Design review of a minibinder against coenzyme PQQ synthesis D

The target is coenzyme PQQ synthesis D from Actinomycetes, or possibly one domain of it.

Target sequence: MTASAVPDTVPSIRTQARFRRMRGTTMVGVGPAALELSDTAVVILGHVDGRRSVARIGELVAQEFGIDADEATADVLDLVRDLAGSGVLALEAPEGP

Starting binder sequence: SLYLPEGFEDIEELVEFMLDMLELMPGVDTNAEVVKVERDPDKNSYTIYFENGTAYRITFRRI

Predicted complex (target, then binder):
């Protein structure tokens, strides 16, 4: 089951996730899973600080890559959902009103 | 010979990475001596075997 995330979701990197830079690639390990991160995934994760929402990360990514903000946000959502399902990211809803 | 996941130079590097991942898992004794590492038939997983009879599988995928 894929973890639920929306543009207002705030992702953070879980302490059990381990990142390792290898020959031109970045790996993240969590439990029995090892994930090779694309360059795009590395950039997106560089913006994850436990305070920025998916939408905000999407804006930053869109500016950095010169792409449409809605497209970048969709890409960030896909990655965040995948990594939350793998145990790399924890998801937090923004605080209520 | 063992095919390595992308990004690894040799078997020793792979073993070190797998031990690092396993160290965080509860109940795993990573101080036991490693007997071998095998690539699983699915070609995406590697199993590390320890002299104390335990074995653990780590699955690699790209994202």
């Amino acid at each position: 089951m894929t973890a639920s995330a929306v543009p207002d979701t705030v992702p953070s990197i879980r302490t059990q996730a381990r990142f390792r830079r290898m020959r031109g690639t970045t790996m993240v390990g969590v439990g029995p899973a090892a994930l090779e991160l694309s360059d795009t995934a590395v950039v997106i994760l560089g913006h994850v600080d436990g305070r920025r929402s998916v939408a905000r990360i999407g804006e930053l990514v869109a500016q950095e890559f010169g792409i449409d903000a809605d497209e970048a946000t969709a890409d960030v959502l896909d990655l965040v959902r995948d990594l939350a399902g793998s145990g790399v990211l924890a998801l937090e809803a923004p605080e209520g009103p | 010979s063992l095919y390595l996941p992308e990004g690894f130079e040799d078997i020793e590097e792979l073993v070190e990475f797998m031990l690092d991942m396993l160290e965080l898992m509860p109940g795993v004794d990573t101080n036991a001596e490693v007997v071998k590492v095998e690539r699983d038939p699915d070609k995406n997983s590697y199993t590390i075997y320890f002299e104390n009879g335990t074995a653990y599988r780590i699955t690699f995928r790209r994202i």

All structures and outcomes here are computed predictions, not measurements.

The first variant puts alanine in place of Glu9, isoleucine in place of Glu13 and valine in place of Arg62, in a loop, the first helix and the third strand of the binder. The starting design has no reliably modelled pose, so their original contacts are unknown. The triple mutant looks like a step backward in predicted binding. It has no dependable pose either, leaving no contacts to explain the result, and the starting design remains the current lead.

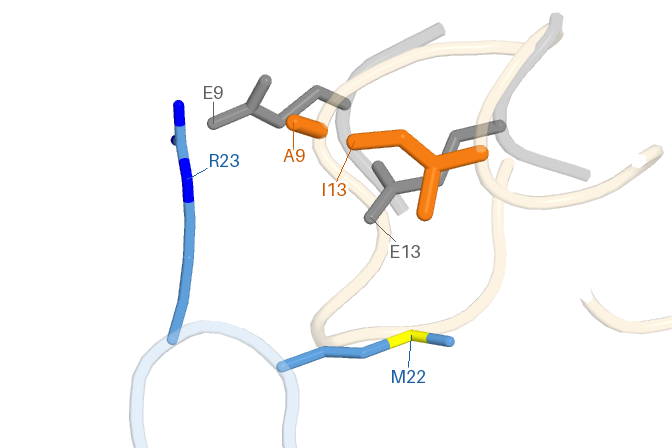
Isoleucine in place of binder Glu13 and alanine in place of Glu9, with old side chains gray, new ones orange, and target Met22 and Arg23 blue. In every panel, a dashed line is a polar contact in that particular model; the text counts only contacts that most of the models share.

Serine goes in place of Met21 in the binder's first helix, again with no earlier contacts to go on. The model indicates improved binding. The binder now takes a definite pose, with Ser21 resting against target Gly29 and hydrogen bonding to the backbone of target Val30 and Gly31; its own backbone also bonds to Gly31. A small hydroxyl side chain probably suits this close approach to the target's main chain, where methionine may not fit. The mutation is kept.

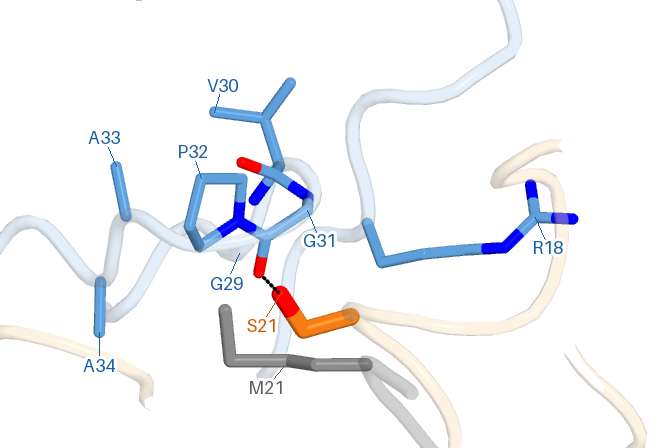
Serine in place of binder Met21, with target Gly29, Val30 and Gly31.

Valine goes in place of Ile63, which ends the binder's third strand, touches target Leu35, Leu37 and Leu83, and pairs with the backbone of target Glu36 and Ser38. Given this mutation, the variant is expected to surpass the current lead in binding. Valine gives up Leu83, retains the rest and adds a hydrogen bond from its backbone to target Ser38. The shorter side chain may let the strand's end settle better, and it is carried forward.

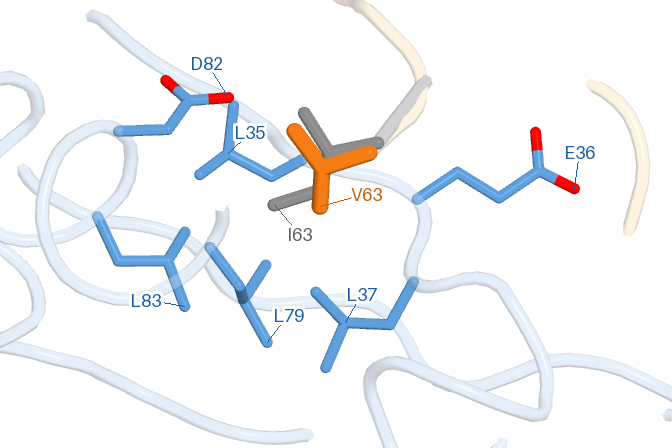
Valine in place of binder Ile63, with target Leu35, Leu37 and Leu83.

Proline goes in place of Glu23, a binder helix residue that forms a salt bridge with target Arg18. Checked in silico, it looks like a major downgrade. The model can no longer place the binder with confidence. Proline lacks the amide hydrogen used in helical bonding, so a distorted helix is a plausible cause, beyond the missing charge. The mutation is dropped.

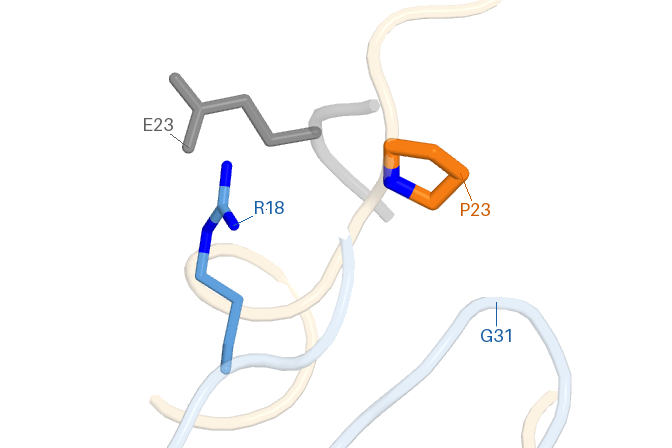
Proline in place of binder Glu23, with target Arg18 and Gly31.

Glycine goes in place of the binder's Ser1, which has no lasting contact with the target. Computed against the current lead, the outcome is negative for binding. Glycine finds no stable partner either. Elsewhere, binder Phe17 gains target Met22 and binder Asp20 forms a salt bridge with target Arg20, while binder Ile58 loses target Ala34. These shifts do not clearly explain the result, and Ser1 stays.

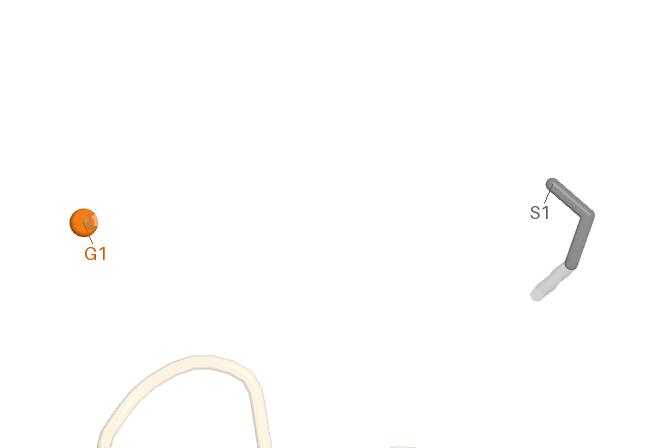
Glycine in place of binder Ser1, with the old binder laid onto the new pose and no target residue near enough to draw.

Valine goes in place of Ile58, where the binder's third strand lies against target Pro32, Ala33 and Ala34. After this mutation, the binder is predicted to hold the target more tightly than the current lead does. Valine still meets Pro32 and Ala34 but no longer reaches Ala33. It preserves the branching that strands favor, and less bulk may sit better against these small residues. This variant becomes the current lead.

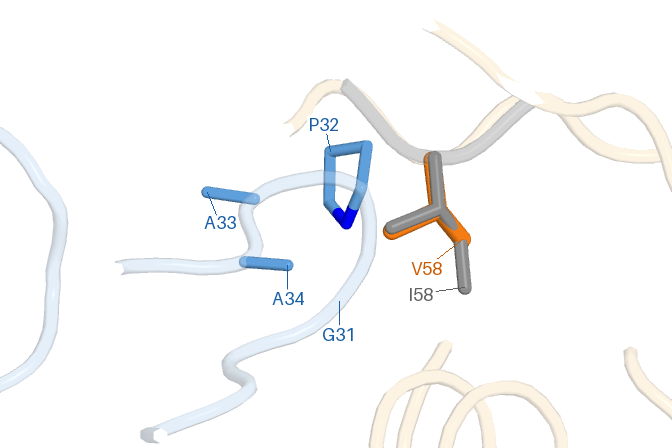
Valine in place of binder Ile58, with target Pro32, Ala33 and Ala34.

The next variant puts proline in place of Glu9, tyrosine in place of Phe17 and isoleucine in place of Leu24. In the binder's loops, Glu9 grazes target Arg23 and Leu24 touches target Gln16 and Arg18; from its helix, Phe17 contacts target Arg20, Met27, Val28, Gly29 and Ala34. Frankly, this mutant looks like a long step backward in the prediction. No reliable pose remains. A hydroxyl in the largely nonpolar site around Phe17 could be costly, but either loop mutation could also be responsible. None is kept.

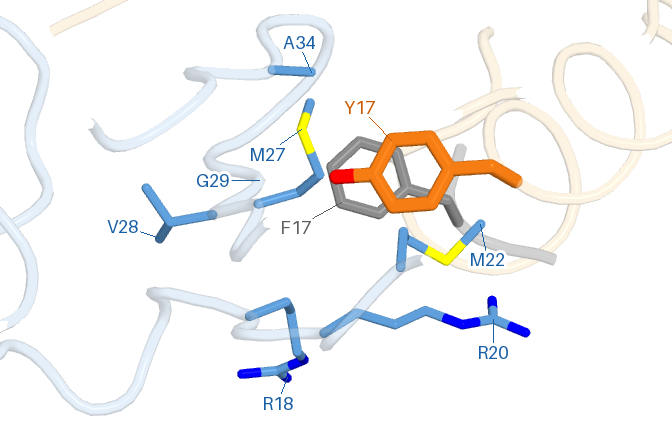
Tyrosine in place of binder Phe17, with target Arg20, Met27, Val28, Gly29 and Ala34.

Phenylalanine goes in place of Leu22, which sits in the binder's helix against target Gly31. The model indicates severely impaired binding. The pose becomes uncertain, perhaps because a rigid ring cannot fit where the helix runs so near the target's backbone. Leu22 is retained.

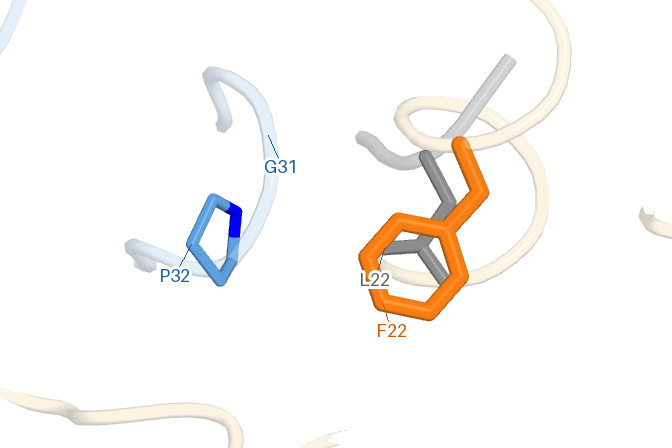
Phenylalanine in place of binder Leu22, with target Gly31 and Pro32.

Threonine goes in place of binder Ser21, which touches target Gly29 and bonds to the backbone of target Val30 and Gly31. With this mutation, the variant is expected to fall short of the current lead. The Gly29 and Gly31 contacts survive, but the Val30 bond is lost. Binder Phe17 also leaves target Val28 and Gly29, although binder Asp20 gains a salt bridge with target Arg18. Even an added methyl group seems to crowd this spot, consistent with methionine's poorer showing, so serine stays.

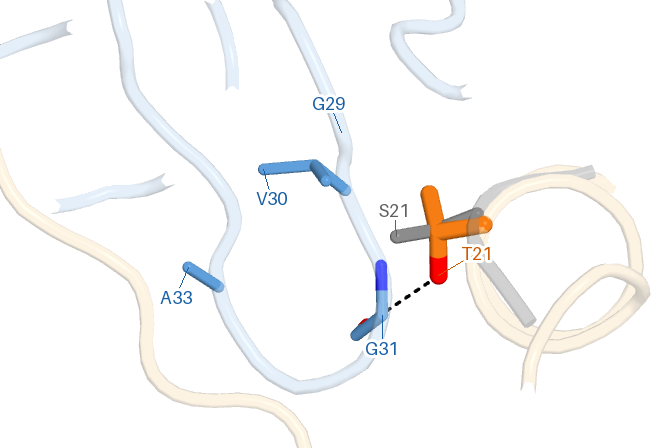
Threonine in place of binder Ser21, with target Gly29, Val30 and Gly31.

Leucine goes in place of Arg61 on the binder's third strand. The arginine pairs with the backbone of target Ala34 and Glu36, leans on target Leu35, forms a salt bridge with target Asp82 and hydrogen bonds to target Ser86. Computed against the current lead, the outcome is strongly negative. Leucine preserves the pairing and packing but loses Asp82 and Ser86. Those polar links to the target's helix probably matter more than the salt bridge gained between binder Glu13 and target Arg23. Arg61 is kept.

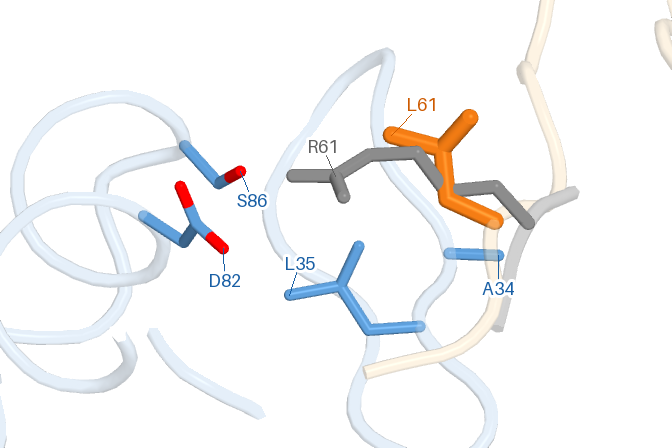
Leucine in place of binder Arg61, with target Leu35, Asp82 and Ser86.

Isoleucine goes in place of Phe8, a binder loop residue resting on target Met22. After this mutation, the modelled binder holds on much more loosely than the current lead. Isoleucine still touches Met22, and binder Phe17 now does too, so the contacts do not account for the drop. The flat ring may support the loop in a way isoleucine cannot. The mutation is discarded.

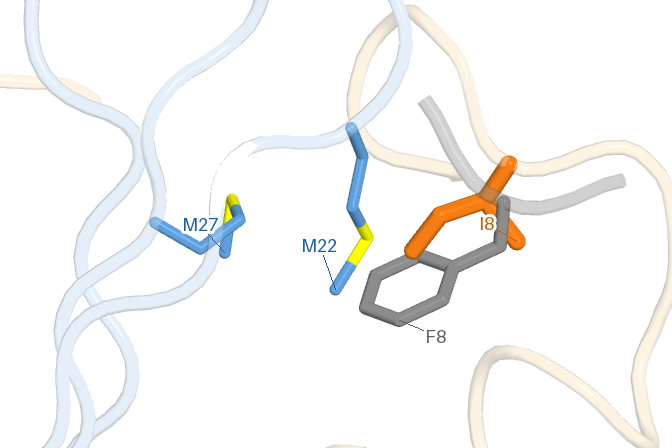
Isoleucine in place of binder Phe8, with target Met22 and Met27.

Tryptophan goes in place of Asp20, which meets target Arg18 from the binder's helix. This mutant looks like a step backward for predicted binding. Tryptophan spreads over target Arg18, Phe19 and Arg20, and its backbone bonds to Arg18, but binder Phe17 loses target Val28 and Gly29. The large ring may win its contacts by nudging the helix out of position. Asp20 stays.

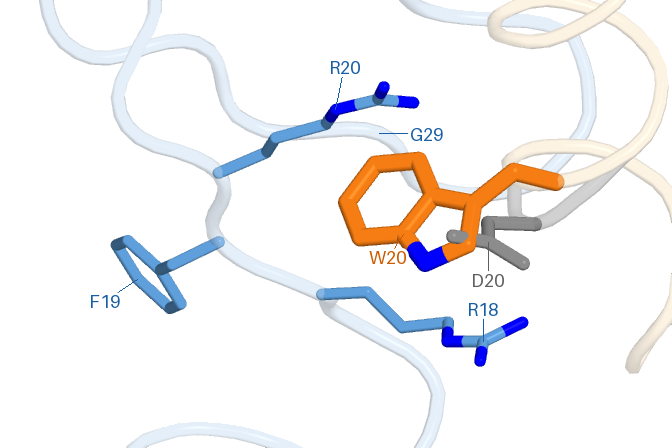
Tryptophan in place of binder Asp20, with target Arg18, Phe19 and Arg20.

Tyrosine goes in place of Phe60, which reaches from the binder's third strand to target Met27 and Ala34. The model points to greatly weakened binding. It gives no trustworthy pose, possibly because the added hydroxyl finds neither room nor a partner on this nonpolar patch. Phe60 is retained.

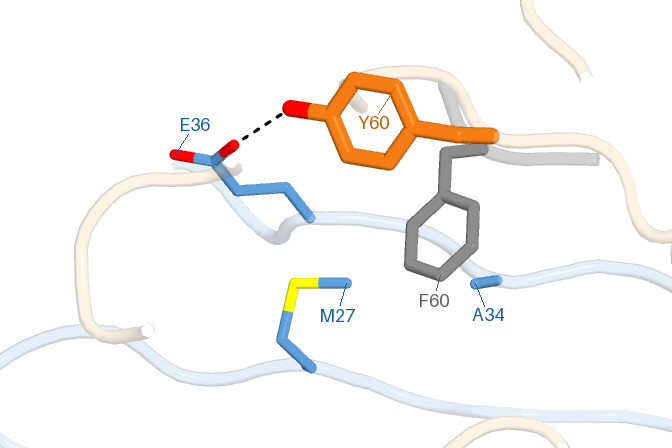
Tyrosine in place of binder Phe60, with target Met27, Ala34 and Glu36.

Leucine goes in place of binder Phe8, the loop's contact with target Met22. Checked in silico, it looks like a downgrade. The Met22 contact persists, again leaving the loss unexplained. Leucine costs less than isoleucine, but both results suggest that aromatic shape matters here as well as hydrophobicity. The current lead is unchanged.

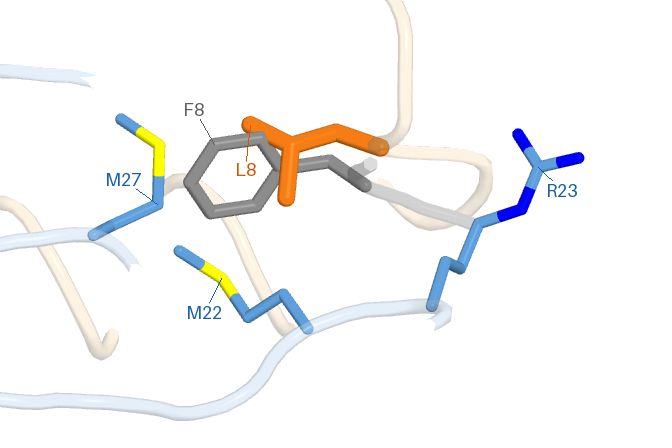
Leucine in place of binder Phe8, with target Met22, Arg23 and Met27.

Another variant puts methionine in place of Glu13, tyrosine in place of Leu24 and glutamate in place of Arg62. Binder Glu13 touches target Met22, binder Leu24 touches target Gln16 and Arg18, and binder Arg62 forms a salt bridge with target Glu36. Given these mutations, the variant is expected to roughly equal the current lead. Each position keeps its neighbors; the tyrosine adds a hydrogen bond to target Arg18, while the glutamate sets a like charge beside target Glu36. A gain and a loss may cancel, though neither is isolated. None is carried forward.

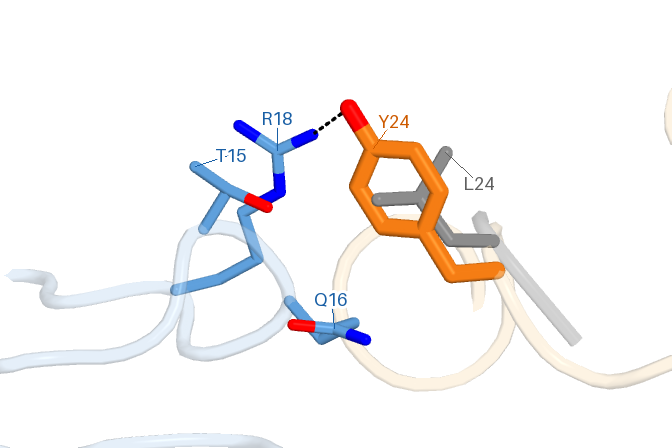
Tyrosine in place of binder Leu24, with target Thr15, Gln16 and Arg18.

Arginine in place of Glu6 comes together with arginine in place of Glu23 and aspartate in place of Leu24. Binder Glu6 lies in a loop near the like charge of target Glu36, binder Glu23 forms a salt bridge with target Arg18, and binder Leu24 touches target Gln16 and Arg18. Checked in silico, the combination looks like an upgrade. Binder Arg6 now forms a salt bridge with target Glu36, binder Arg23 lies against target Arg18 despite their like charges, and binder Asp24 keeps only target Gln16. Binder Glu13 also gains a salt bridge with target Arg23, and binder Glu16 meets target Arg20. Turning repulsion into attraction at target Glu36 is a plausible contributor, but no mutation can be credited alone. All three are kept.

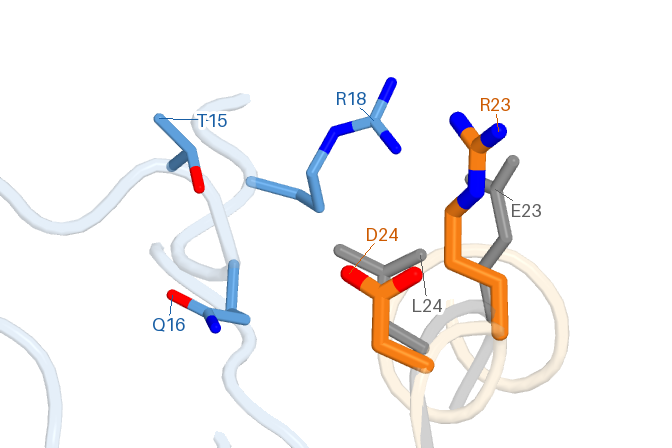
Aspartate in place of binder Leu24 and arginine in place of binder Glu23, with target Gln16 and Arg18.

That variant is the best overall and is predicted to bind far better than the start. It carries Arg6, Ser21, Arg23, Asp24, Val58 and Val63.

Final binder sequence: SLYLPRGFEDIEELVEFMLDSLRDMPGVDTNAEVVKVERDPDKNSYTIYFENGTAYRVTFRRV

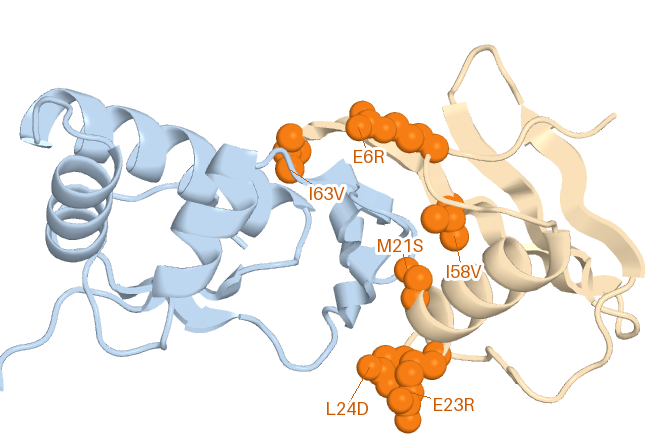
The final complex, with the target pale blue, the binder pale orange and side chains that differ from the start as orange spheres.

The predictions favor a binder whose strand pairs, through Thr59, Arg61 and Val63, with the target's backbone from Pro32 to Ser38. On that binder strand, they prefer valine to isoleucine at 58 and 63, phenylalanine at 60 against target Met27 and Ala34, and arginine at 61 to reach target Asp82 and Ser86. In the binder's helix, they favor a small hydrogen-bonding serine at 21 beside target Gly29 to Gly31. Binder Phe17 packs broadly nearby, though it is never mutated alone, and an aromatic ring is preferred at binder position 8, by target Met22.

Around this core, the best model sets binder Glu9, Glu13, Glu16 and Asp20 against the target's Arg18, Arg20 and Arg23 patch, and binder Arg6 and Arg62 against target Glu36, though the value of each pairing is uncertain. In the binder, the predictions disfavor added bulk at 20, 21 and 22, proline at 23, a hydroxyl on the ring at 60, aliphatic replacements at 8 or 61 and, for no evident reason, glycine at 1.